User: Which surface of the target does this antibody Fv cover? The target is a thermonuclease family protein from Alphaproteobacteria.

Target: MTCIVDGDTFWLDGQKVRVADINTPEISRPRCALEKAKGDKATARMMQLLNQGPFELARNGRDEDRHGRKLRIVMRGGQSLGDTLIQEGLAEPWIGRRKNWC

Starting design: VH: QVQLVQSGSELKKPGASVKVSCKASEYTFTDLIINWVKQAPGQGFEWMGWILGDTGKPTYAQGFTGRFVFSLDTSVSTAYLQISSLKAEDTATYYCANETTLYLDYWGQGTTVTVSS VL: DVVMTQTPPSLPVNPGEPASISCRSSQSLLLLNENNLLHWYLQKPGQSPQLLIYKASNRASGVPDRFSGSGSGTDFTLKISWVEAEDVGVYFCSQSLSLPPTFGGGTKLEIK

Structure prediction before any mutation:
């Protein structure tokens, strides 16, 4: 069972998954109105993408982060779903640090 | 509150171009997500896409990836819709609308583009 | 694409009477935290659309309390507890969960 948390985090069968190749804006504690707006769009969009059909979870280095979330790239037909969000301006590539969305 | 004021209606011949403007009030322009929506005469609404106010990055609906260009001029808080190679089927009223948390809260008054020989 | 089906397409009412408009989506519109991404707009004659209800049940600023929205998942209702002459126009539901956002076919509300 897949339950969205935000644009880069979801639950899959009781496991919390962090989408490892991207960073999306915060929706629960946003720093500004724009971060909330983009975060909400990224959340809805990731949910749509996950629901469009089967996907695969690929490891990208470490299996888990320090919070116990599974670190995965979400793939479909050889394409990252995270890259789709980047193309739409709703995510940025993960470079090891949080982005300031304000 | 965001207010969006669009440019005046236009009468064009097939093959011409048109550029519709959408000026946002106040200094909140870079916080806006401006959507463009088409309403053909006597028809419902068809979403054309959006442009992000902070980056100018557009996203186009499938049927609007060719002759349609969204752009911004942040210095005058204005979004633009340009339609090139106008066809009769482009006859419609075009709206800009601000998006807040996944709904369109404020709409411009609309710009009617009429394409006729 | 998510298909939005409105009923009725035309709704003649007498002033002071209640009105009810139904909107059904081909997919659930429920997102995180029970947010139903279903919205209602009114296009008065010769005017641009105005937002009435967002996220199924929240009235937009300045909208009279005689307007209310309800429903969840795939079935939604807009109610007007008493119709006034200024309420004439075409009512549209819209979903914003899935790209492309889509609109219902409209319900034309008329005074008898």
């Amino acid at each position: 069972m897949t339950c969205i948390v935000d644009g880069d985090t979801f639950w899959l069968d009781g496991q919390k998954v962090r989408v490892a190749d991207i960073n999306t804006p915060e929706i629960s504690r946003p720093r500004c109105a724009l971060e909330k707006a983009k975060g909400d769009k990224a959340t809805a969009r990731m949910m749509q993408l996950l629901n469009q059909g089967p996907f695969e979870l690929a490891r990208n280095g470490r299996d888990e982060d320090r919070h116990g979330r599974k670190l995965r790239i979400v793939m479909r037909g050889g394409q990252s779903l995270g890259d789709t969000l980047i193309q739409e301006g709703l995510a940025e590539p993960w470079i090891g640090r949080r982005k300031n969305w304000c | 509150q965001v207010q969006l004021v669009q440019s005046g209606s236009e009468l064009k011949k097939p093959g011409a171009s048109v550029k519709v403007s959408c000026k946002a009030s106040e200094y909140t322009f870079t916080d806006l997500i401006i959507n463009w929506v088409k309403q053909a005469p006597g028809q419902g609404f068809e979403w054309m896409g959006w442009i992000l106010g902070d980056t100018g990055k557009p996203t186009y609906a499938q049927g609007f990836t060719g002759r349609f260009v969204f752009s911004l001029d942040t210095s005058v808080s204005t979004a633009y819709l340009q339609i090139s190679s106008l066809k009769a089927e482009d006859t419609a009223t075009y709206y800009c609308a601000n998006e807040t948390t996944l709904y369109l809260d404020y709409w411009g008054q609309g710009t009617t583009v009429t394409v006729s020989s | 694409d998510v298909v939005m089906t409105q009923t009725p397409p035309s709704l003649p009412v007498n002033p002071g009477e209640p009105a009810s408009i139904s909107c059904r989506s081909s997919q659930s519109l429920l997102l995180l935290n029970e947010n139903n991404l279903l919205h209602w707009y009114l296009q008065k004659p010769g005017q641009s659309p105005q937002l009435l209800i967002y996220k199924a049940s929240n009235r937009a600023s300045g909208v009279p309390d005689r307007f209310s929205g309800s429903g969840s998942g795939t079935d939604f209702t807009l109610k007007i507890s008493w119709v006034e002459a200024e309420d004439v126009g075409v009512y549209f539901c819209s979903q914003s969960l899935s790209l492309p956002p889509t609109f219902g076919g409209g319900t034309k509300l008329e005074i008898k």

Expert: It covers a mostly helical face, spanning target Leu34 to Gln48 and Ile86 to Leu90, with Ile4 on a nearby strand. All structures and outcomes here are computed predictions, not laboratory measurements. HC and LC mark the binder's heavy and light chains, numbered sequentially along each. The baseline is the best design so far.

User: True or false: HC Thr30→Trp + HC Leu102→Met changes binding very little.

Expert: False; predicted binding deteriorates sharply. In CDR-H1, HC Thr30 only grazes target Leu34, while HC Leu102 in CDR-H3 rests against target Asp40, Lys41 and Ala44. The candidate cannot be placed reliably, and neither substitution can be blamed alone.

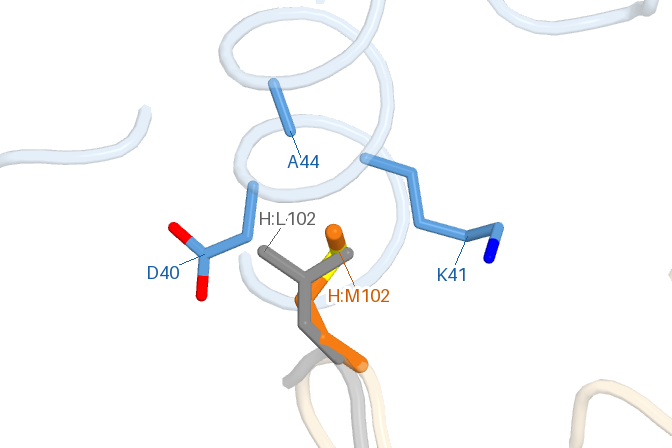
HC Leu102→Met, with the old side chain gray, the new one orange, and target Asp40, Lys41 and Ala44 blue. Only one of the repeated predictions is pictured each time, with dashes for its possible hydrogen bonds; only those that persist from model to model count as bonds in the text.

User: Suppose someone swaps in HC Lys57→Tyr. Is that an upgrade?

Expert: No, a large predicted downgrade. This CDR-H2 lysine hydrogen-bonds to the backbone of target Ile86 and lies against Gln87. Tyrosine's contacts are uncertain, but a rigid ring may fit poorly where a flexible amine reaches.

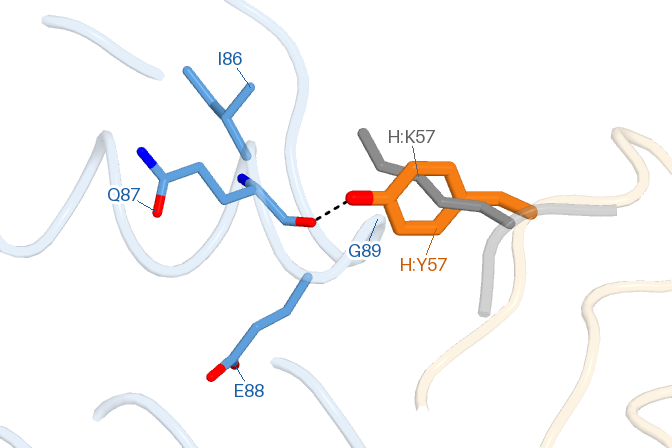
HC Lys57→Tyr beside target Ile86, Gln87, Glu88 and Gly89.

User: Say whether HC Thr55→Tyr + HC Leu102→Gln raises binding.

Expert: It doesn't; it greatly lowers predicted binding. HC Thr55 in CDR-H2 just brushes target Lys38. No dependable arrangement emerges for the pair, though glutamine puts a polar amide where leucine supplies nonpolar packing, which could be costly.

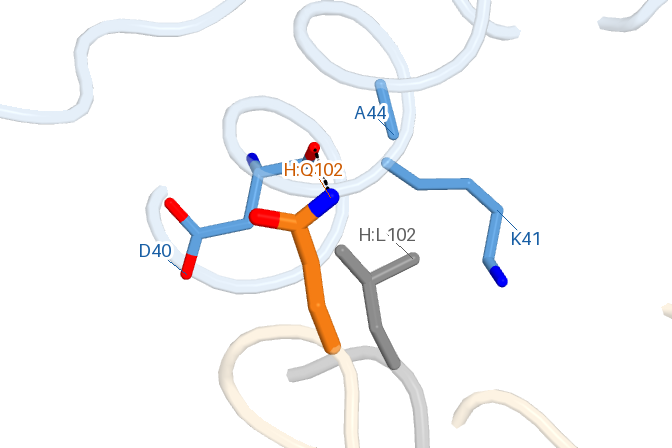
HC Leu102→Gln beside target Asp40, Lys41 and Ala44.

User: Could HC Thr101→Val cost the binder some grip?

Expert: Yes, the modelled grip loosens greatly. This CDR-H3 threonine only skims target Lys36 and Asp40, and valine's placement is unresolved, so contacts don't explain the loss. The shapes are similar, suggesting that the hydroxyl matters.

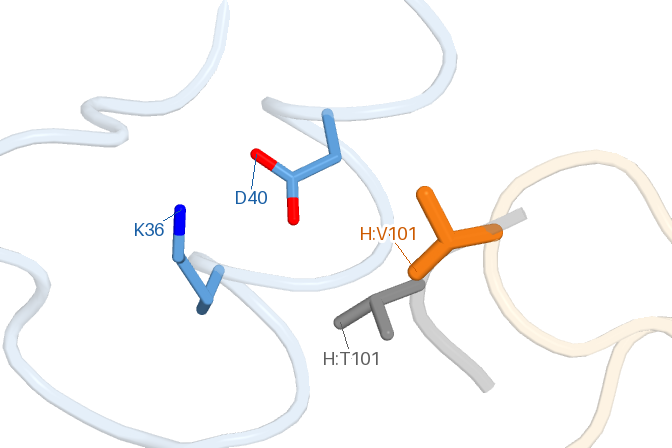
HC Thr101→Val near target Lys36 and Asp40.

User: Is HC Asp54→Ser expected to enhance or reduce affinity?

Expert: It is expected to reduce it severely. HC Asp54 in CDR-H2 touches target Leu34 and forms a salt bridge with Lys38. The candidate has no trustworthy binding geometry, perhaps because neutral serine cannot supply that charge pairing.

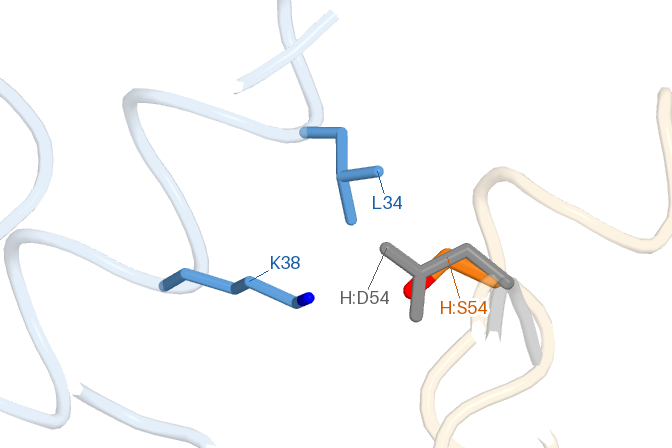
HC Asp54→Ser overlaid on the baseline pose, near target Leu34 and Lys38.

User: Would HC Asp54→Glu outcompete the baseline for the target?

Expert: No, it is predicted to lose badly, again without a clear placement. Glutamate keeps the charge but adds a methylene. Taken with serine, this suggests that pairing with target Lys38 needs both aspartate's charge and its short reach.

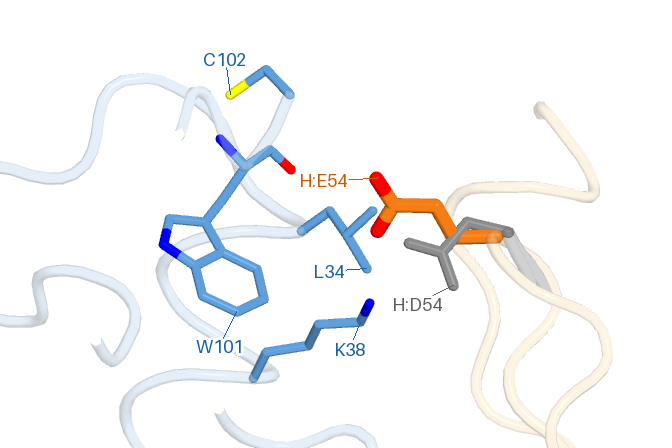
HC Asp54→Glu overlaid on the baseline pose, near target Leu34, Lys38, Trp101 and Cys102.

User: True or false: HC Trp50→Tyr makes little difference to binding.

Expert: False; predicted binding improves greatly. The CDR-H2 tryptophan lies against target Lys41 and Leu90. Tyrosine keeps Lys41, gives up Leu90 and hydrogen-bonds to the backbone of target Glu88, so a smaller ring with a hydroxyl seems to suit this spot. Elsewhere, LC Leu97 gains target Met47, and HC Leu102 loses target Ala44. This becomes the baseline.

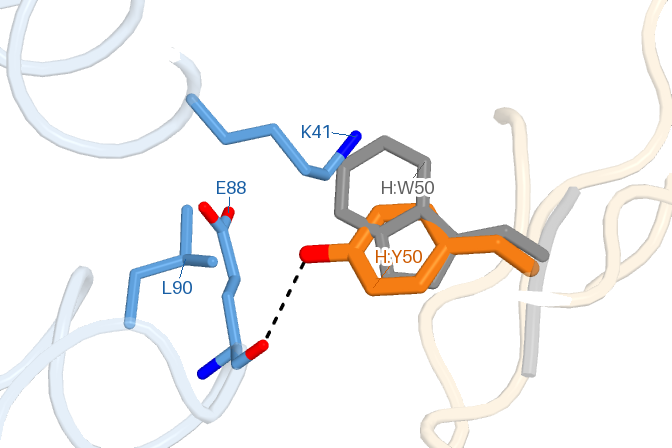
HC Trp50→Tyr among target Lys41, Glu88 and Leu90.

User: Suppose LC Leu31→Phe goes in next. Would that be an upgrade?

Expert: Yes, a predicted upgrade, and it carries forward. Both versions of this CDR-L1 residue sit against target Thr43 and Ala44, while neighbouring LC Leu32 loses target Ile4. No new partner explains the gain; the broad ring may simply cover those small side chains better.

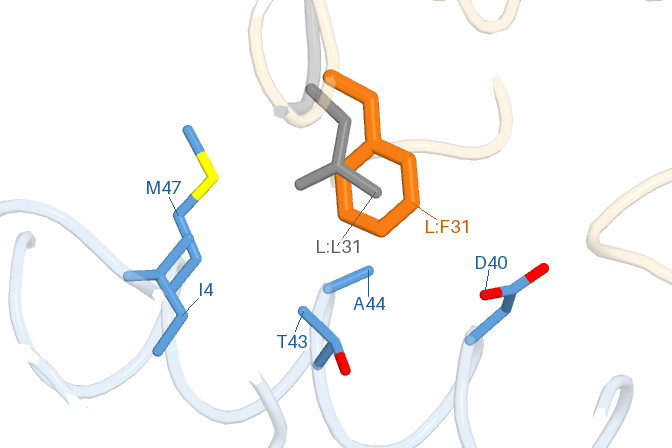
LC Leu31→Phe with target Ile4, Asp40, Thr43, Ala44 and Met47.

User: Say whether HC Thr55→Tyr alone raises binding.

Expert: It doesn't; predicted binding is flat. Instead of grazing target Lys38, tyrosine meets Gly89 and hydrogen-bonds to the Ile86 backbone, and HC Ile33 gains target Lys41. However, HC Lys57 loses its own bond to that backbone, so the changes may cancel. The baseline keeps threonine.

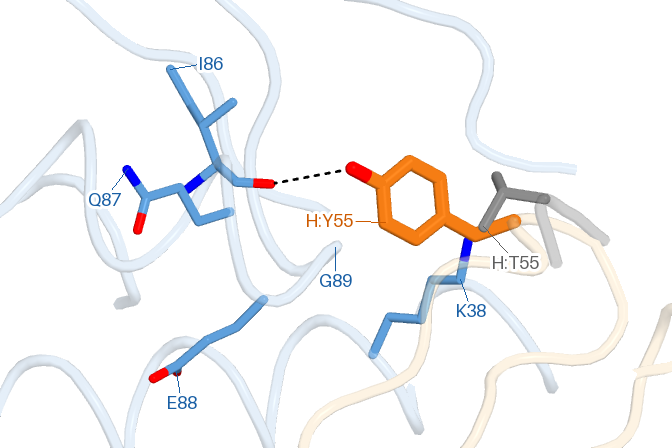
HC Thr55→Tyr beside target Lys38 and Ile86 through Gly89.

User: Could HC Ile33→Lys weaken the binder's hold?

Expert: Yes, the predicted hold is far weaker, with no settled pose. This CDR-H1 isoleucine lightly touches target Leu34, Ala37, Lys38 and Lys41. Another positive charge beside those lysines is plausibly repelled.

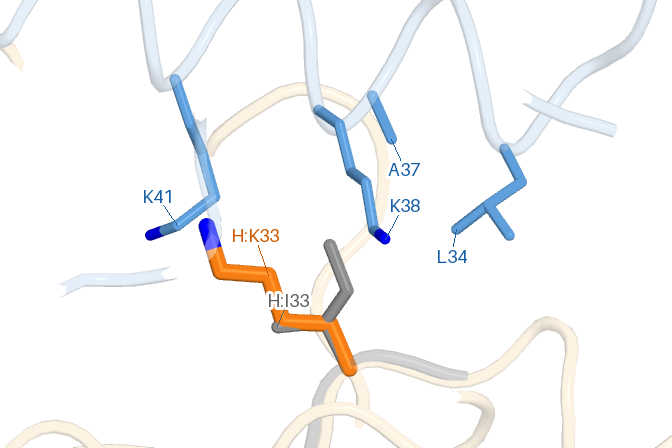
HC Ile33→Lys overlaid on the baseline pose, near target Leu34, Ala37, Lys38 and Lys41.

User: Is HC Lys57→Tyr + LC Phe31→Asn expected to be affinity-enhancing or affinity-reducing?

Expert: Expected to be strongly reducing. The pair removes the lysine bonded to target Ile86 and the ring covering target Thr43 and Ala44, and the new contacts are unclear. HC Lys57→Tyr alone harms the starting design, so asparagine's share is unknown.

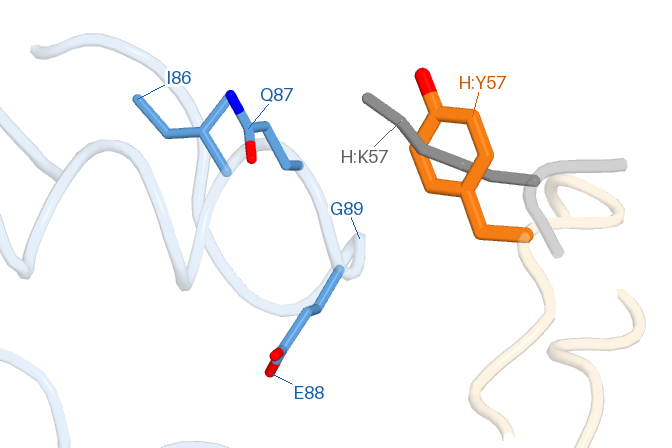
HC Lys57→Tyr with target Ile86 through Gly89.

User: Would the HC Leu102→Ile candidate outcompete the baseline?

Expert: No, it is predicted to lose by a wide margin. Leucine nestles against target Asp40 and Lys41, whereas the candidate finds no convincing fit. Isoleucine is the same size but branches nearer the backbone, so shape probably matters as well as hydrophobicity.

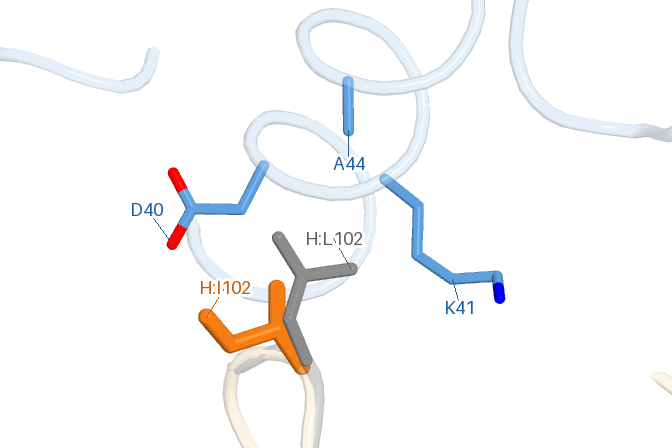
HC Leu102→Ile overlaid on the baseline pose, near target Asp40, Lys41 and Ala44.

User: True or false: HC Leu52→Phe + LC Ser98→Asn leaves binding nearly unchanged.

Expert: False; predicted binding improves, and both join the baseline. In CDR-H2, phenylalanine keeps leucine's contacts with target Lys38 and Gly89 and also reaches nonpolar Leu90. In CDR-L3, asparagine settles against target Gln48, which serine only brushes. HC Lys57 gains target Gly89 but loses its bond to Ile86. Fuller packing may explain the gain, though neither substitution can take sole credit.

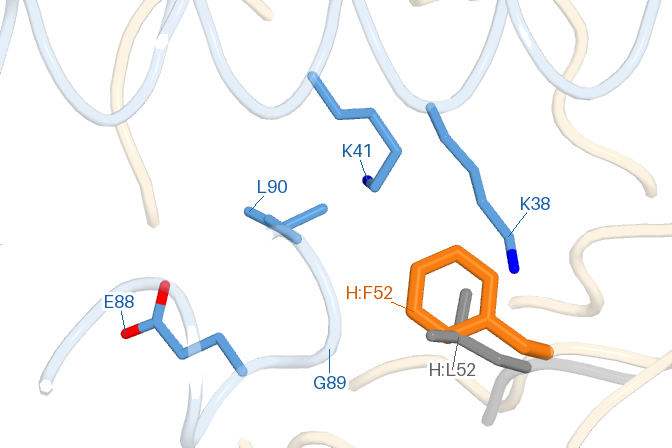
HC Leu52→Phe among target Lys38, Lys41, Glu88, Gly89 and Leu90.

User: Suppose someone swaps in LC Ser96→Gly. Is that a step up?

Expert: No, the prediction is more of a wash. Neither residue at this CDR-L3 position makes lasting contact with the target, which fits the lack of effect. Serine stays.

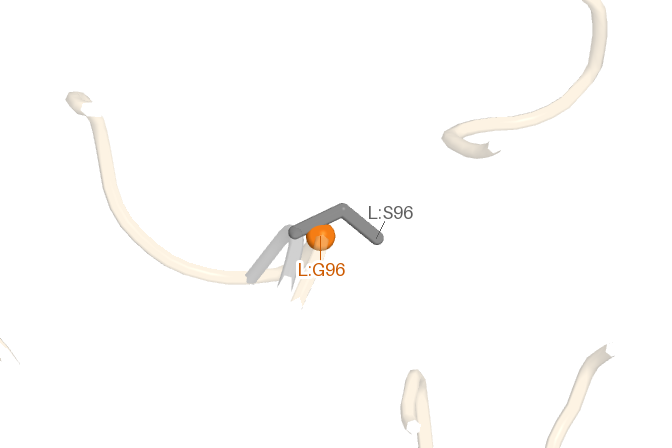
LC Ser96→Gly, with no target residue near enough to draw.

User: Say whether HC Asp31→Ser strengthens binding.

Expert: It doesn't; computed binding is about level. Either residue at this CDR-H1 position merely skims target Leu34. HC Lys57 gains a hydrogen bond to the backbone of target Gln87 without evident benefit, and aspartate stays.

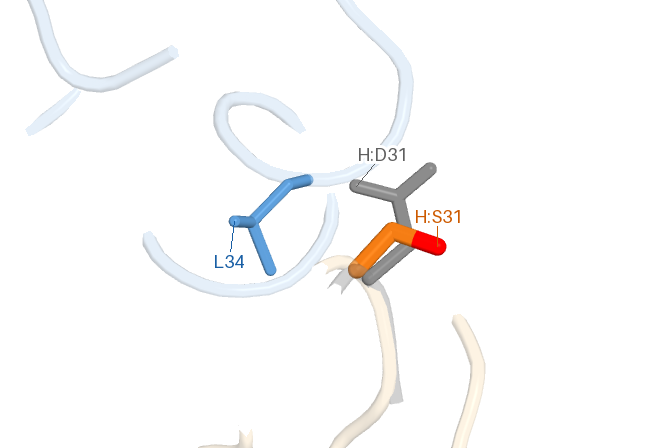
HC Asp31→Ser near target Leu34.

User: Could HC Leu102→Val cost some grip?

Expert: Yes, the modelled grip loosens drastically, leaving the pose in doubt. Valine is shorter than leucine and branches like isoleucine, so it probably cannot reproduce the fit against target Asp40 and Lys41.

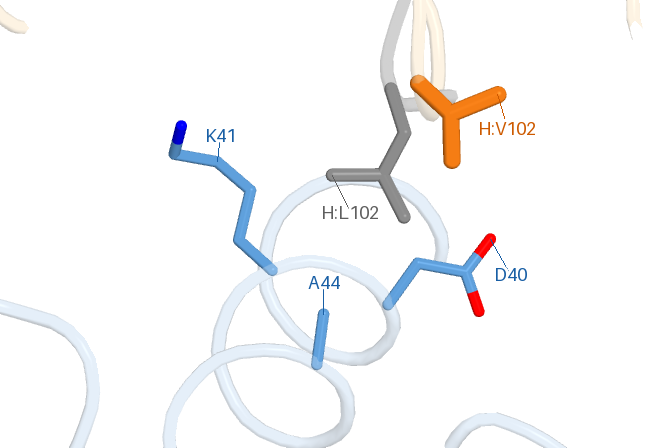
HC Leu102→Val overlaid on the baseline pose, near target Asp40, Lys41 and Ala44.

User: Should HC Phe52→Arg enhance affinity or reduce it?

Expert: A steep reduction is expected. Phenylalanine lies across target Lys38, Gly89 and Leu90. Arginine's contacts cannot be established, but it likely sacrifices nonpolar packing while bringing positive charge close to a target lysine.

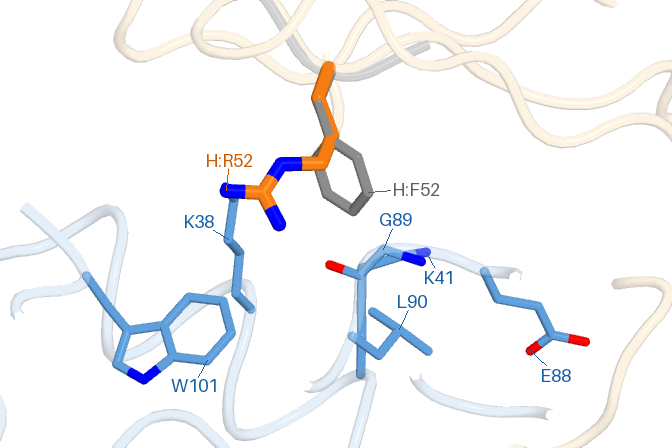
HC Phe52→Arg overlaid on the baseline pose, near target Lys38, Lys41, Gly89 and Leu90.

User: Which design is best overall?

Expert: The one carrying HC Trp50→Tyr + HC Leu52→Phe + LC Leu31→Phe + LC Ser98→Asn. It is predicted to bind far better than the start, and its interface is modelled with confidence.

Final design: VH: QVQLVQSGSELKKPGASVKVSCKASEYTFTDLIINWVKQAPGQGFEWMGYIFGDTGKPTYAQGFTGRFVFSLDTSVSTAYLQISSLKAEDTATYYCANETTLYLDYWGQGTTVTVSS VL: DVVMTQTPPSLPVNPGEPASISCRSSQSLLFLNENNLLHWYLQKPGQSPQLLIYKASNRASGVPDRFSGSGSGTDFTLKISWVEAEDVGVYFCSQSLNLPPTFGGGTKLEIK

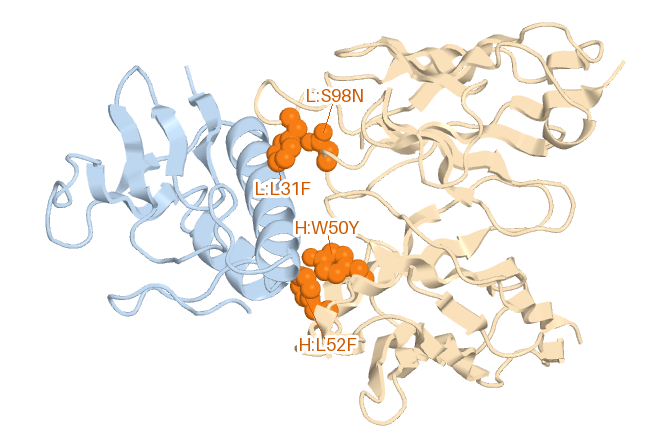
The whole final complex, with the target pale blue, the binder pale orange and side chains that differ from the start as orange spheres.

User: What does this target want from a binder?

Expert: The predictions favor acidic partners for its lysines: a short aspartate at HC 54 for target Lys38, and HC Glu99 for target Lys41. They also favor well-placed rings. HC Tyr50 lies against target Lys41 and bonds to the Glu88 backbone, while LC Phe31 covers target Thr43 and Ala44. HC Phe52, reaching target Leu90, is favored together with LC Asn98 against target Gln48.

HC Leu102 supplies packing on target Asp40 and Lys41, and flexible HC Lys57 lies along target Gln87 and Gly89. LC Leu97 meets target Met47, and LC Leu99 meets target Arg45 and Gln48, though alternatives to these two and to HC Glu99 are untested.

The predictions argue against positive charge at HC 33 or 52, serine or glutamate at HC 54, tyrosine at HC 57, valine at HC 101, and isoleucine or valine at HC 102. Near target Lys38 and Lys41, even conservative substitutions can carry a large predicted cost.